Interface mutations in a minibinder against EspC

The target was the excreted virulence factor EspC (type VII ESX, diderm) from Actinomycetes.

Target sequence: MKTPGRIASQAGDLIREFNHETITSGTDWRFPPHAYAAIGSLAYLVRMLPQAIEQTLLPVQRTHKDGRVAVDGGGDPEAAVAELRKAAAQAVVLANRLSAAVDRMHSAVSPMGLDTRGLPEFED

Starting binder sequence: SAVERIERRLKKLKMSPQSEKDKAKILSYLSLLRKYGKKMSSEAIRILFSIVLAYLEAIERDGSVDPRIIRKLMREAEALKRAAQ

All structures and binding effects described here were computed, and experiments would be needed to confirm them.

The first variant introduced E43N+L48Q+Y55S into the binder. E43 had formed a salt bridge with target R30, L48 had rested against target F122, and Y55 had contacted target P33 and Y36 while hydrogen-bonding to the M112 backbone. The variant greatly underperformed the starting design in silico. It could not be placed reliably on the target, plausibly because polar replacements for L48 and Y55 removed nonpolar surface from separate parts of the interface.

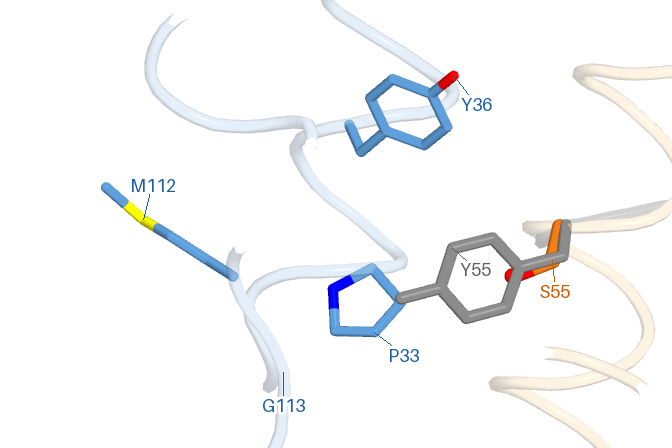
Binder Y55S with target P33, Y36, M112 and G113, showing the old side chain in gray, the new in orange and target residues in blue. These views use one predicted model apiece and draw its polar contacts as dashes; some don't hold up in repeat predictions, and the text doesn't count them.

In L32M+A44L+K81T, the replaced residues had touched target T116 (L32), touched target E121 and F122 (A44), and paired with target D28 (K81). Computed performance was level with the starting design, which remained the incumbent. M32 and binder Y36 gained contact with target F122, and L44 kept the alanine's partners. Losses may have offset those gains, among them the D28 salt bridge and the hydrogen bond from binder Y55.

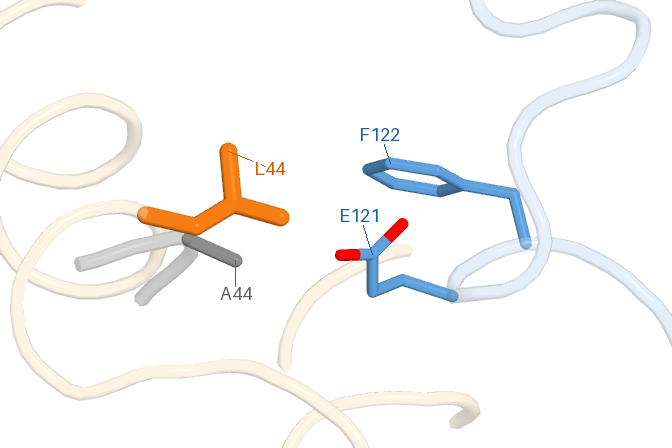
Binder A44L with target E121 and F122.

L32Y+R68E changed the leucine beside target T116 and a helix 4 arginine with no persistent target contact. It made no appreciable difference in silico and was not retained. Y32 only grazed target F122, and E68 found no partner. Binder K25, Y29 and Y55 lost their hydrogen bonds to the target backbone, so the contacts did not explain the even result.

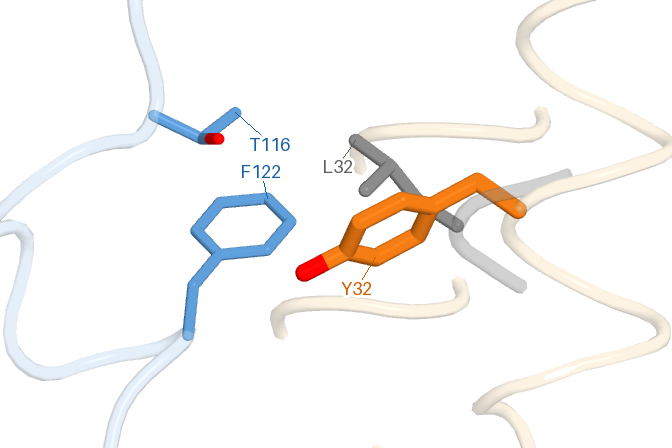
Binder L32Y with target T116 and F122.

K39R+I47Y altered a helix 2 lysine salt-bridged to target D124 and a helix 3 isoleucine lying against target F31. This variant outperformed the incumbent in silico and replaced it. Y47 spanned target T27, R30 and F31 and hydrogen-bonded to R30, while binder I51 reached target F31 and binder Y36 reached target F122 and E123. Because R39 merely brushed D124 and binder E43 lost its salt bridge, the broad ring and hydroxyl of Y47 offered the likelier explanation, although neither mutation was tested alone.

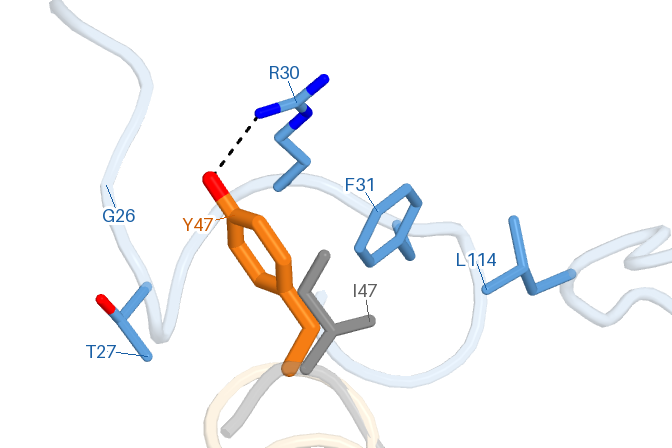
Binder I47Y with target G26, T27, R30, F31 and L114.

M40H+Y47H+A58S changed that tyrosine, the loop methionine beside target E121 and F122, and an alanine facing target Y36. The combination underperformed in silico. Each new side chain hydrogen-bonded to the target: H40 to the E121 and E123 backbone, H47 to R30, and S58 to Y36. However, H47 fell short of target T27, and binder Y55 lost its backbone bond. The new polar contacts may not have repaid the cost of shedding water.

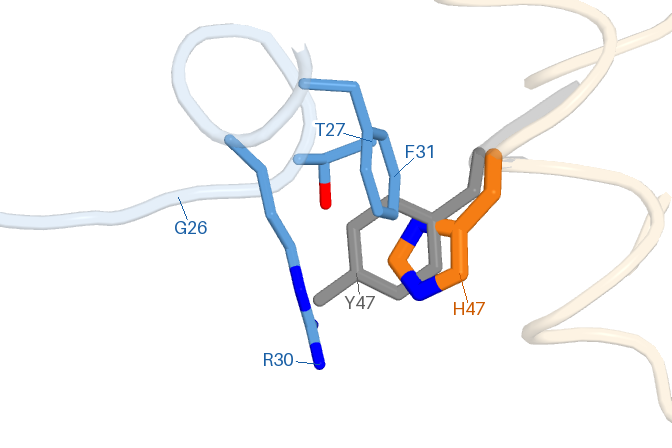
Binder Y47H with target G26, T27, R30 and F31.

A44Q+L48P+K81F replaced helix 3 residues adjoining target F122, along with the lysine paired with target D28. In silico, it underperformed by a wide margin. Q44 touched only target E121, F81 made no lasting contact, and binder K25 and Y29 lost their bonds to the target backbone. P48 still met F122, but proline lacks the amide hydrogen that a helix relies on and may have distorted helix 3.

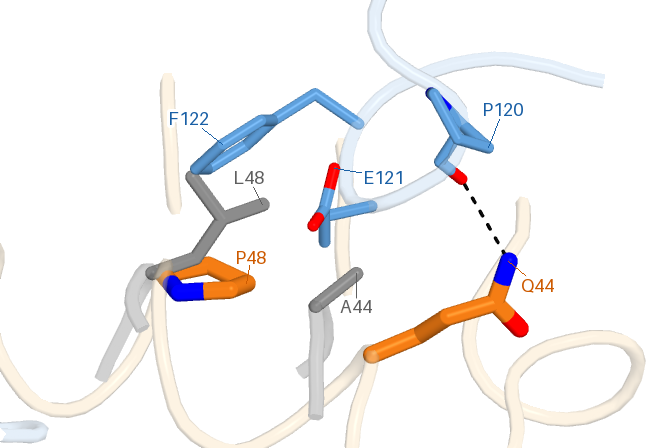
Binder A44Q+L48P with target P120, E121 and F122.

Before M40L+Y47I+R61V, M40 lay against target E121 and F122, Y47 covered target T27, R30 and F31, and R61 leaned on target Y44. The variant underperformed the incumbent in silico. L40 kept only F122, V61 skimmed target S41, and I47 touched target F31 and F122 without engaging T27 or R30. This reversion fitted an advantage for tyrosine at position 47, though the accompanying mutations also gave up contacts.

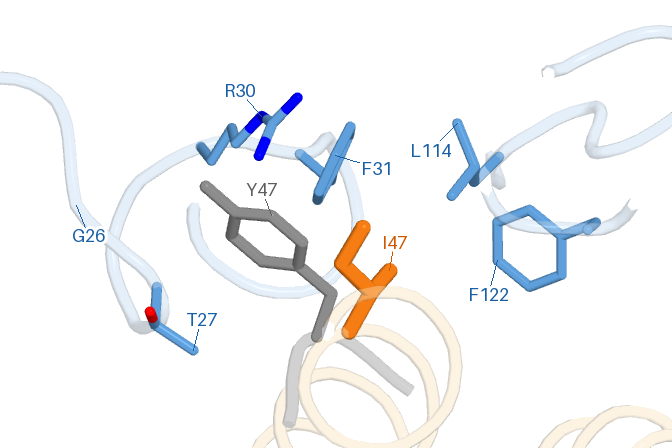
Binder Y47I with target G26, T27, R30, F31, L114 and F122.

R39V+E57F involved residues in marginal contact with target D124 and A37, respectively. It underperformed in silico. V39 sat against D124, F57 only brushed target A37 and S41, and binder Y36 no longer lay against target E123 and D124. A nonpolar group beside a carboxylate and a phenyl ring with little to cover were both plausible liabilities.

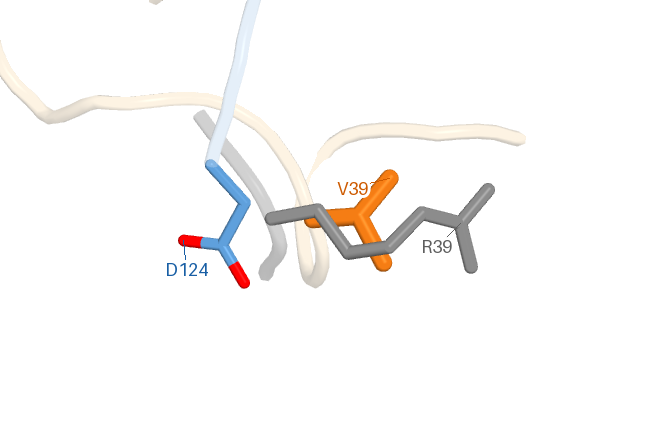
Binder R39V with target D124.

Y47R+I51N changed the tyrosine next to target R30 and the isoleucine nestled among target F31, P33 and L114. Severe underperformance followed in silico. R47 still touched R30 and F31 but brought like charges together. N51 hydrogen-bonded to target H34 and kept F31 and P33, yet lost L114. Charge repulsion and an amide in nonpolar surroundings probably both contributed.

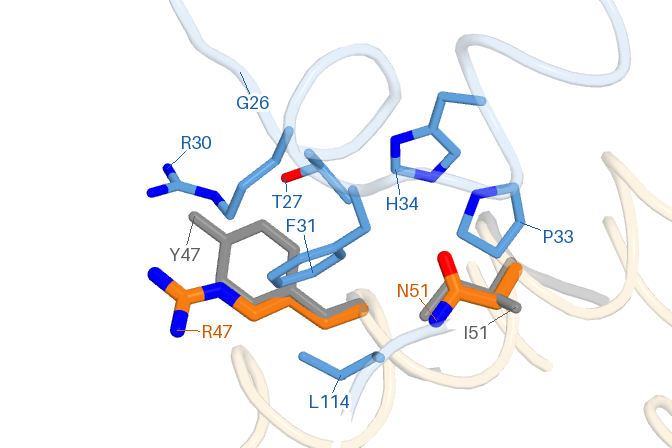
Binder Y47R+I51N with target G26, T27, R30, F31, P33, H34 and L114.

In D22M+K25A+A54L, the original D22 had hydrogen-bonded to target Y36, K25 had bonded to the backbone of target S110 and P111, and A54 had adjoined target P33 and H34. This variant underperformed heavily in silico. No dependable binding geometry emerged. Neither M22 nor A25 could supply the former hydrogen bonds, and leucine may have been too large for position 54.

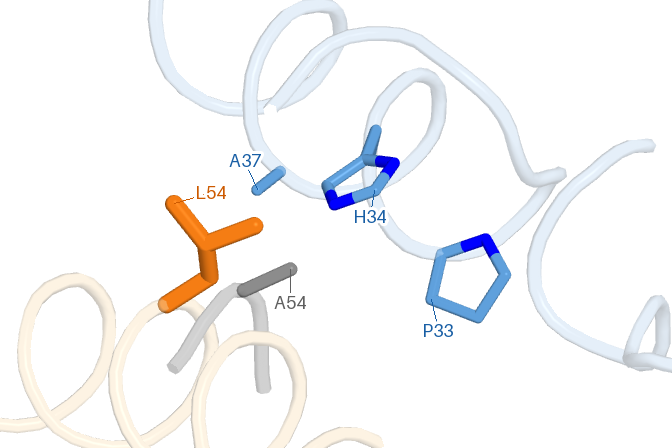
Binder A54L with target P33, H34 and A37.

D22W+K25F+I51Q changed the same hydrogen-bonding residues of helix 2, together with the isoleucine contacting target F31, P33 and L114. It greatly underperformed in silico, and its position on the target was uncertain. Bulky aromatics replacing polar contacts, and a polar group entering a hydrophobic site, could each have been responsible.

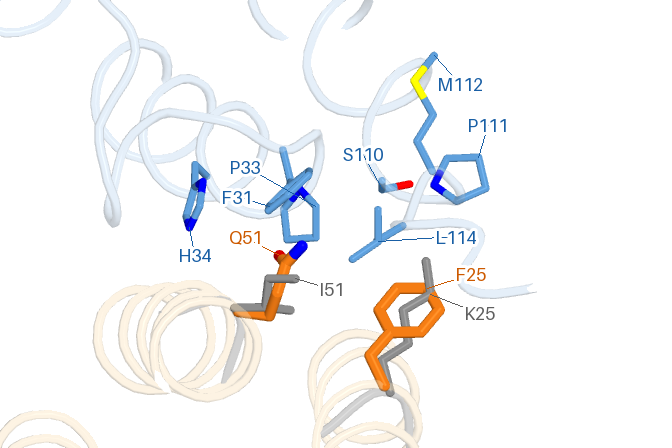
Binder I51Q and K25F, overlaid on the incumbent's pose, with target F31, P33, H34, S110, P111, M112 and L114.

M40L+A44M+A58M altered the methionine and alanine beside target E121 and F122 and the alanine facing target Y36. It outperformed the incumbent in silico, and all three mutations were carried forward. L40 kept both neighbors, M44 lay against F122, and M58 extended across target Y36, A37 and G40. Binder S41 gained hydrogen bonds to target E121, and binder L32 reached F122. The flexible methionines plausibly covered surface that alanine had left open, but their contributions were not isolated.

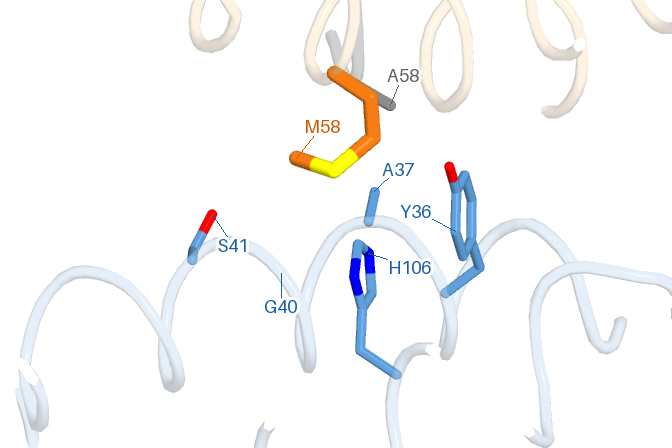
Binder A58M with target Y36, A37, G40, S41 and H106.

R39D+S41T+M44Q came next. In the incumbent, R39 hydrogen-bonded to the backbone of target P120 and E123, binder S41 bonded to target E121, and M44 touched target F122. The variant underperformed sharply in silico. D39 scarcely reached E121, T41 disengaged, and although Q44 still met F122, binder L32 and Y36 no longer lay against it. An added negative charge probably suited this acidic loop poorly, as did a more polar neighbor for its phenylalanine.

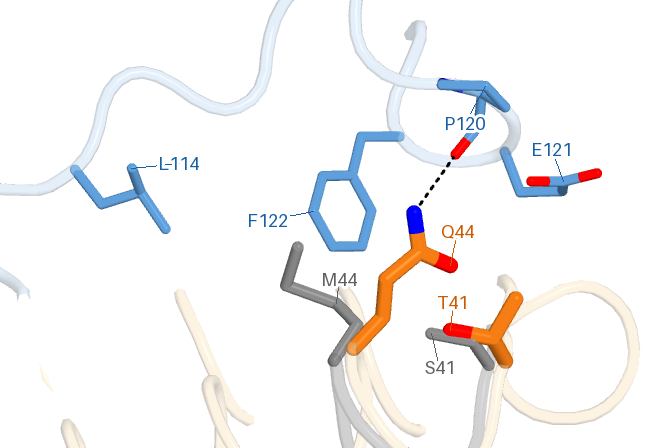
Binder M44Q+S41T with target L114, P120, E121 and F122.

Y36K+M44K+M58A replaced the binder tyrosine engaging target F122 and D124, the methionine against F122, and the methionine spanning target Y36, A37 and G40. In silico, the result was underperformance. Both lysines touched F122 and K36 bonded to the target E123 backbone, but binder S41 lost its bonds to target E121 and A58 reached only target Y36. Extra positive charge near the acidic loop apparently did not compensate for reduced hydrophobic coverage.

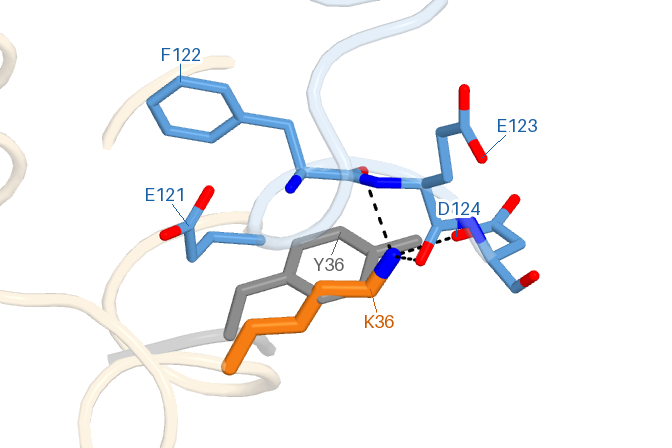
Binder Y36K with target E121, F122, E123 and D124.

D22K+I51Y exchanged the aspartate bonded to target Y36 and the isoleucine then touching target F31 and P33. It underperformed the incumbent by a large margin in silico. K22 hardly contacted Y36. Y51 kept P33 but left F31 for target M112 and G113, hydrogen-bonding to the M112 backbone, while binder Y47 lost target T27. The missing aspartate bond, a rearrangement to accommodate the hydroxyl, or both might explain the result.

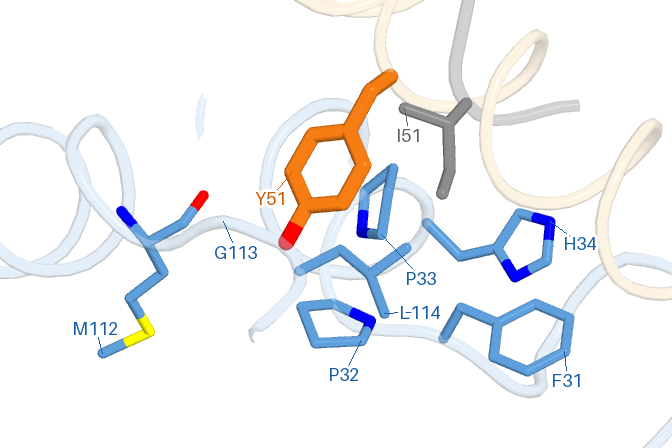
Binder I51Y with target F31, P32, P33, H34, M112, G113 and L114.

A24G+I51F+L80P changed the same isoleucine and residues in helices 2 and 4 that lacked persistent target contacts. The variant outperformed in silico and became the incumbent. F51 contacted target F31, P33, H34 and L114, and binder K25, Y29 and M44 settled against target P111, P33 and L114, respectively. A ring without a hydroxyl probably suited this largely nonpolar site. G24 and P80 made no steady contact; both residue types tend to destabilize helices, and their retention did not show that they helped.

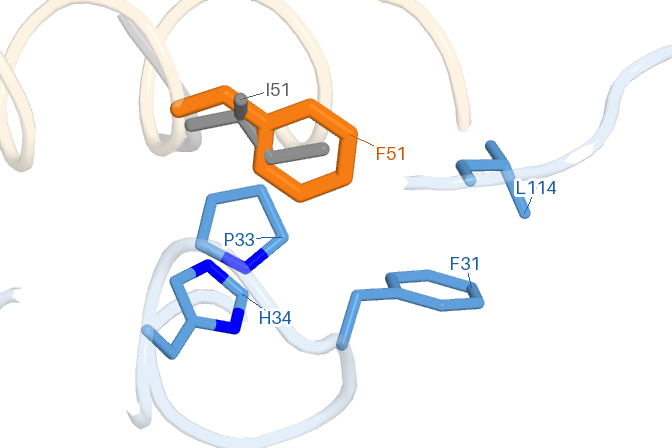
Binder I51F with target F31, P33, H34 and L114.

Before Y29F+Y36K+A54L, Y29 touched target P33 and bonded to the L114 backbone, binder Y36 engaged target F122 and D124, and A54 grazed target P33 and A37. This variant underperformed drastically in silico and yielded no trustworthy complex. Both tyrosine hydroxyls were gone, and the shared outcome of the A54L variants suggested crowding at position 54 without proving it.

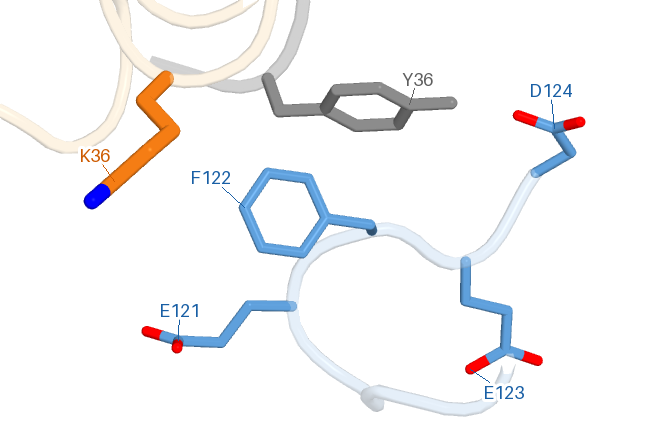
Binder Y36K, overlaid on the incumbent's pose, with target E121, F122, E123 and D124.

Y29A+L32V+R61L shortened side chains that had contacted target P33 and L114 (Y29), target F122 (L32) and target Y44 (R61). It greatly underperformed in silico. Its binding mode could not be assigned, perhaps because support was withdrawn across the interface at once, including the bond from Y29 to the target backbone.

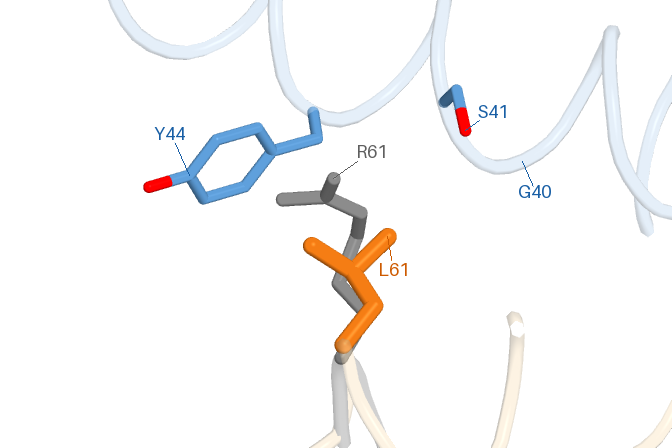
Binder R61L with target G40, S41 and Y44.

The best design overall carried A24G+K39R+M40L+A44M+I47Y+I51F+A58M+L80P. It far outperformed the starting design in silico, and its interface was predicted with confidence.

Final binder sequence: SAVERIERRLKKLKMSPQSEKDKGKILSYLSLLRKYGKRLSSEMIRYLFSFVLAYLEMIERDGSVDPRIIRKLMREAEAPKRAAQ

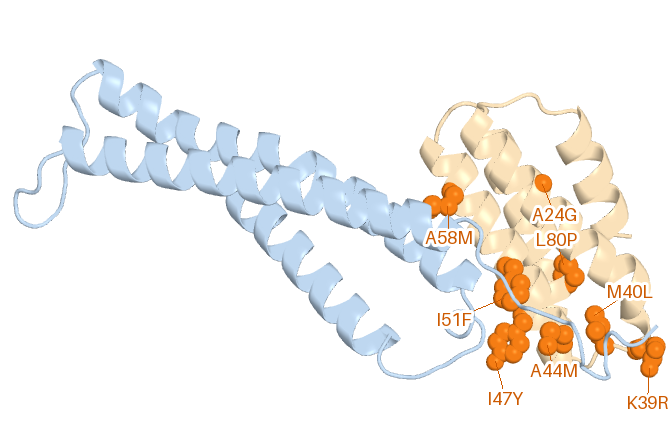
The final complex, with the target in pale blue, the binder in pale orange and side chains that differ from the start as orange spheres.

Taken together, the predictions favored a largely hydrophobic face on binder helix 3: tyrosine at 47 across target T27, R30 and F31; phenylalanine at 51 among target F31, P33, H34 and L114; tyrosine at 55 against target P33 and Y36; and methionine at 58 over target Y36, A37 and G40. They also favored surrounding target F122 with nonpolar or aromatic side chains, supplied by binder L32, Y36, L40, M44 and L48. Around these patches, the preferred design kept polar links from binder D22 to target Y36, K25 and Y29 to the target backbone, S50 to target T27 and H34, and K81 to target D28, while binder K35, Y36, R39 and S41 held the target's acidic E121–D124 segment.

The predictions disfavored variants with polar groups at binder positions 44, 48 or 51, proline at 48, leucine at 54, positive charge at 47, negative charge at 39, or loss of the hydrogen-bonding groups at 22, 25 and 29. Because every variant combined mutations, each of these single-position preferences remained an inference.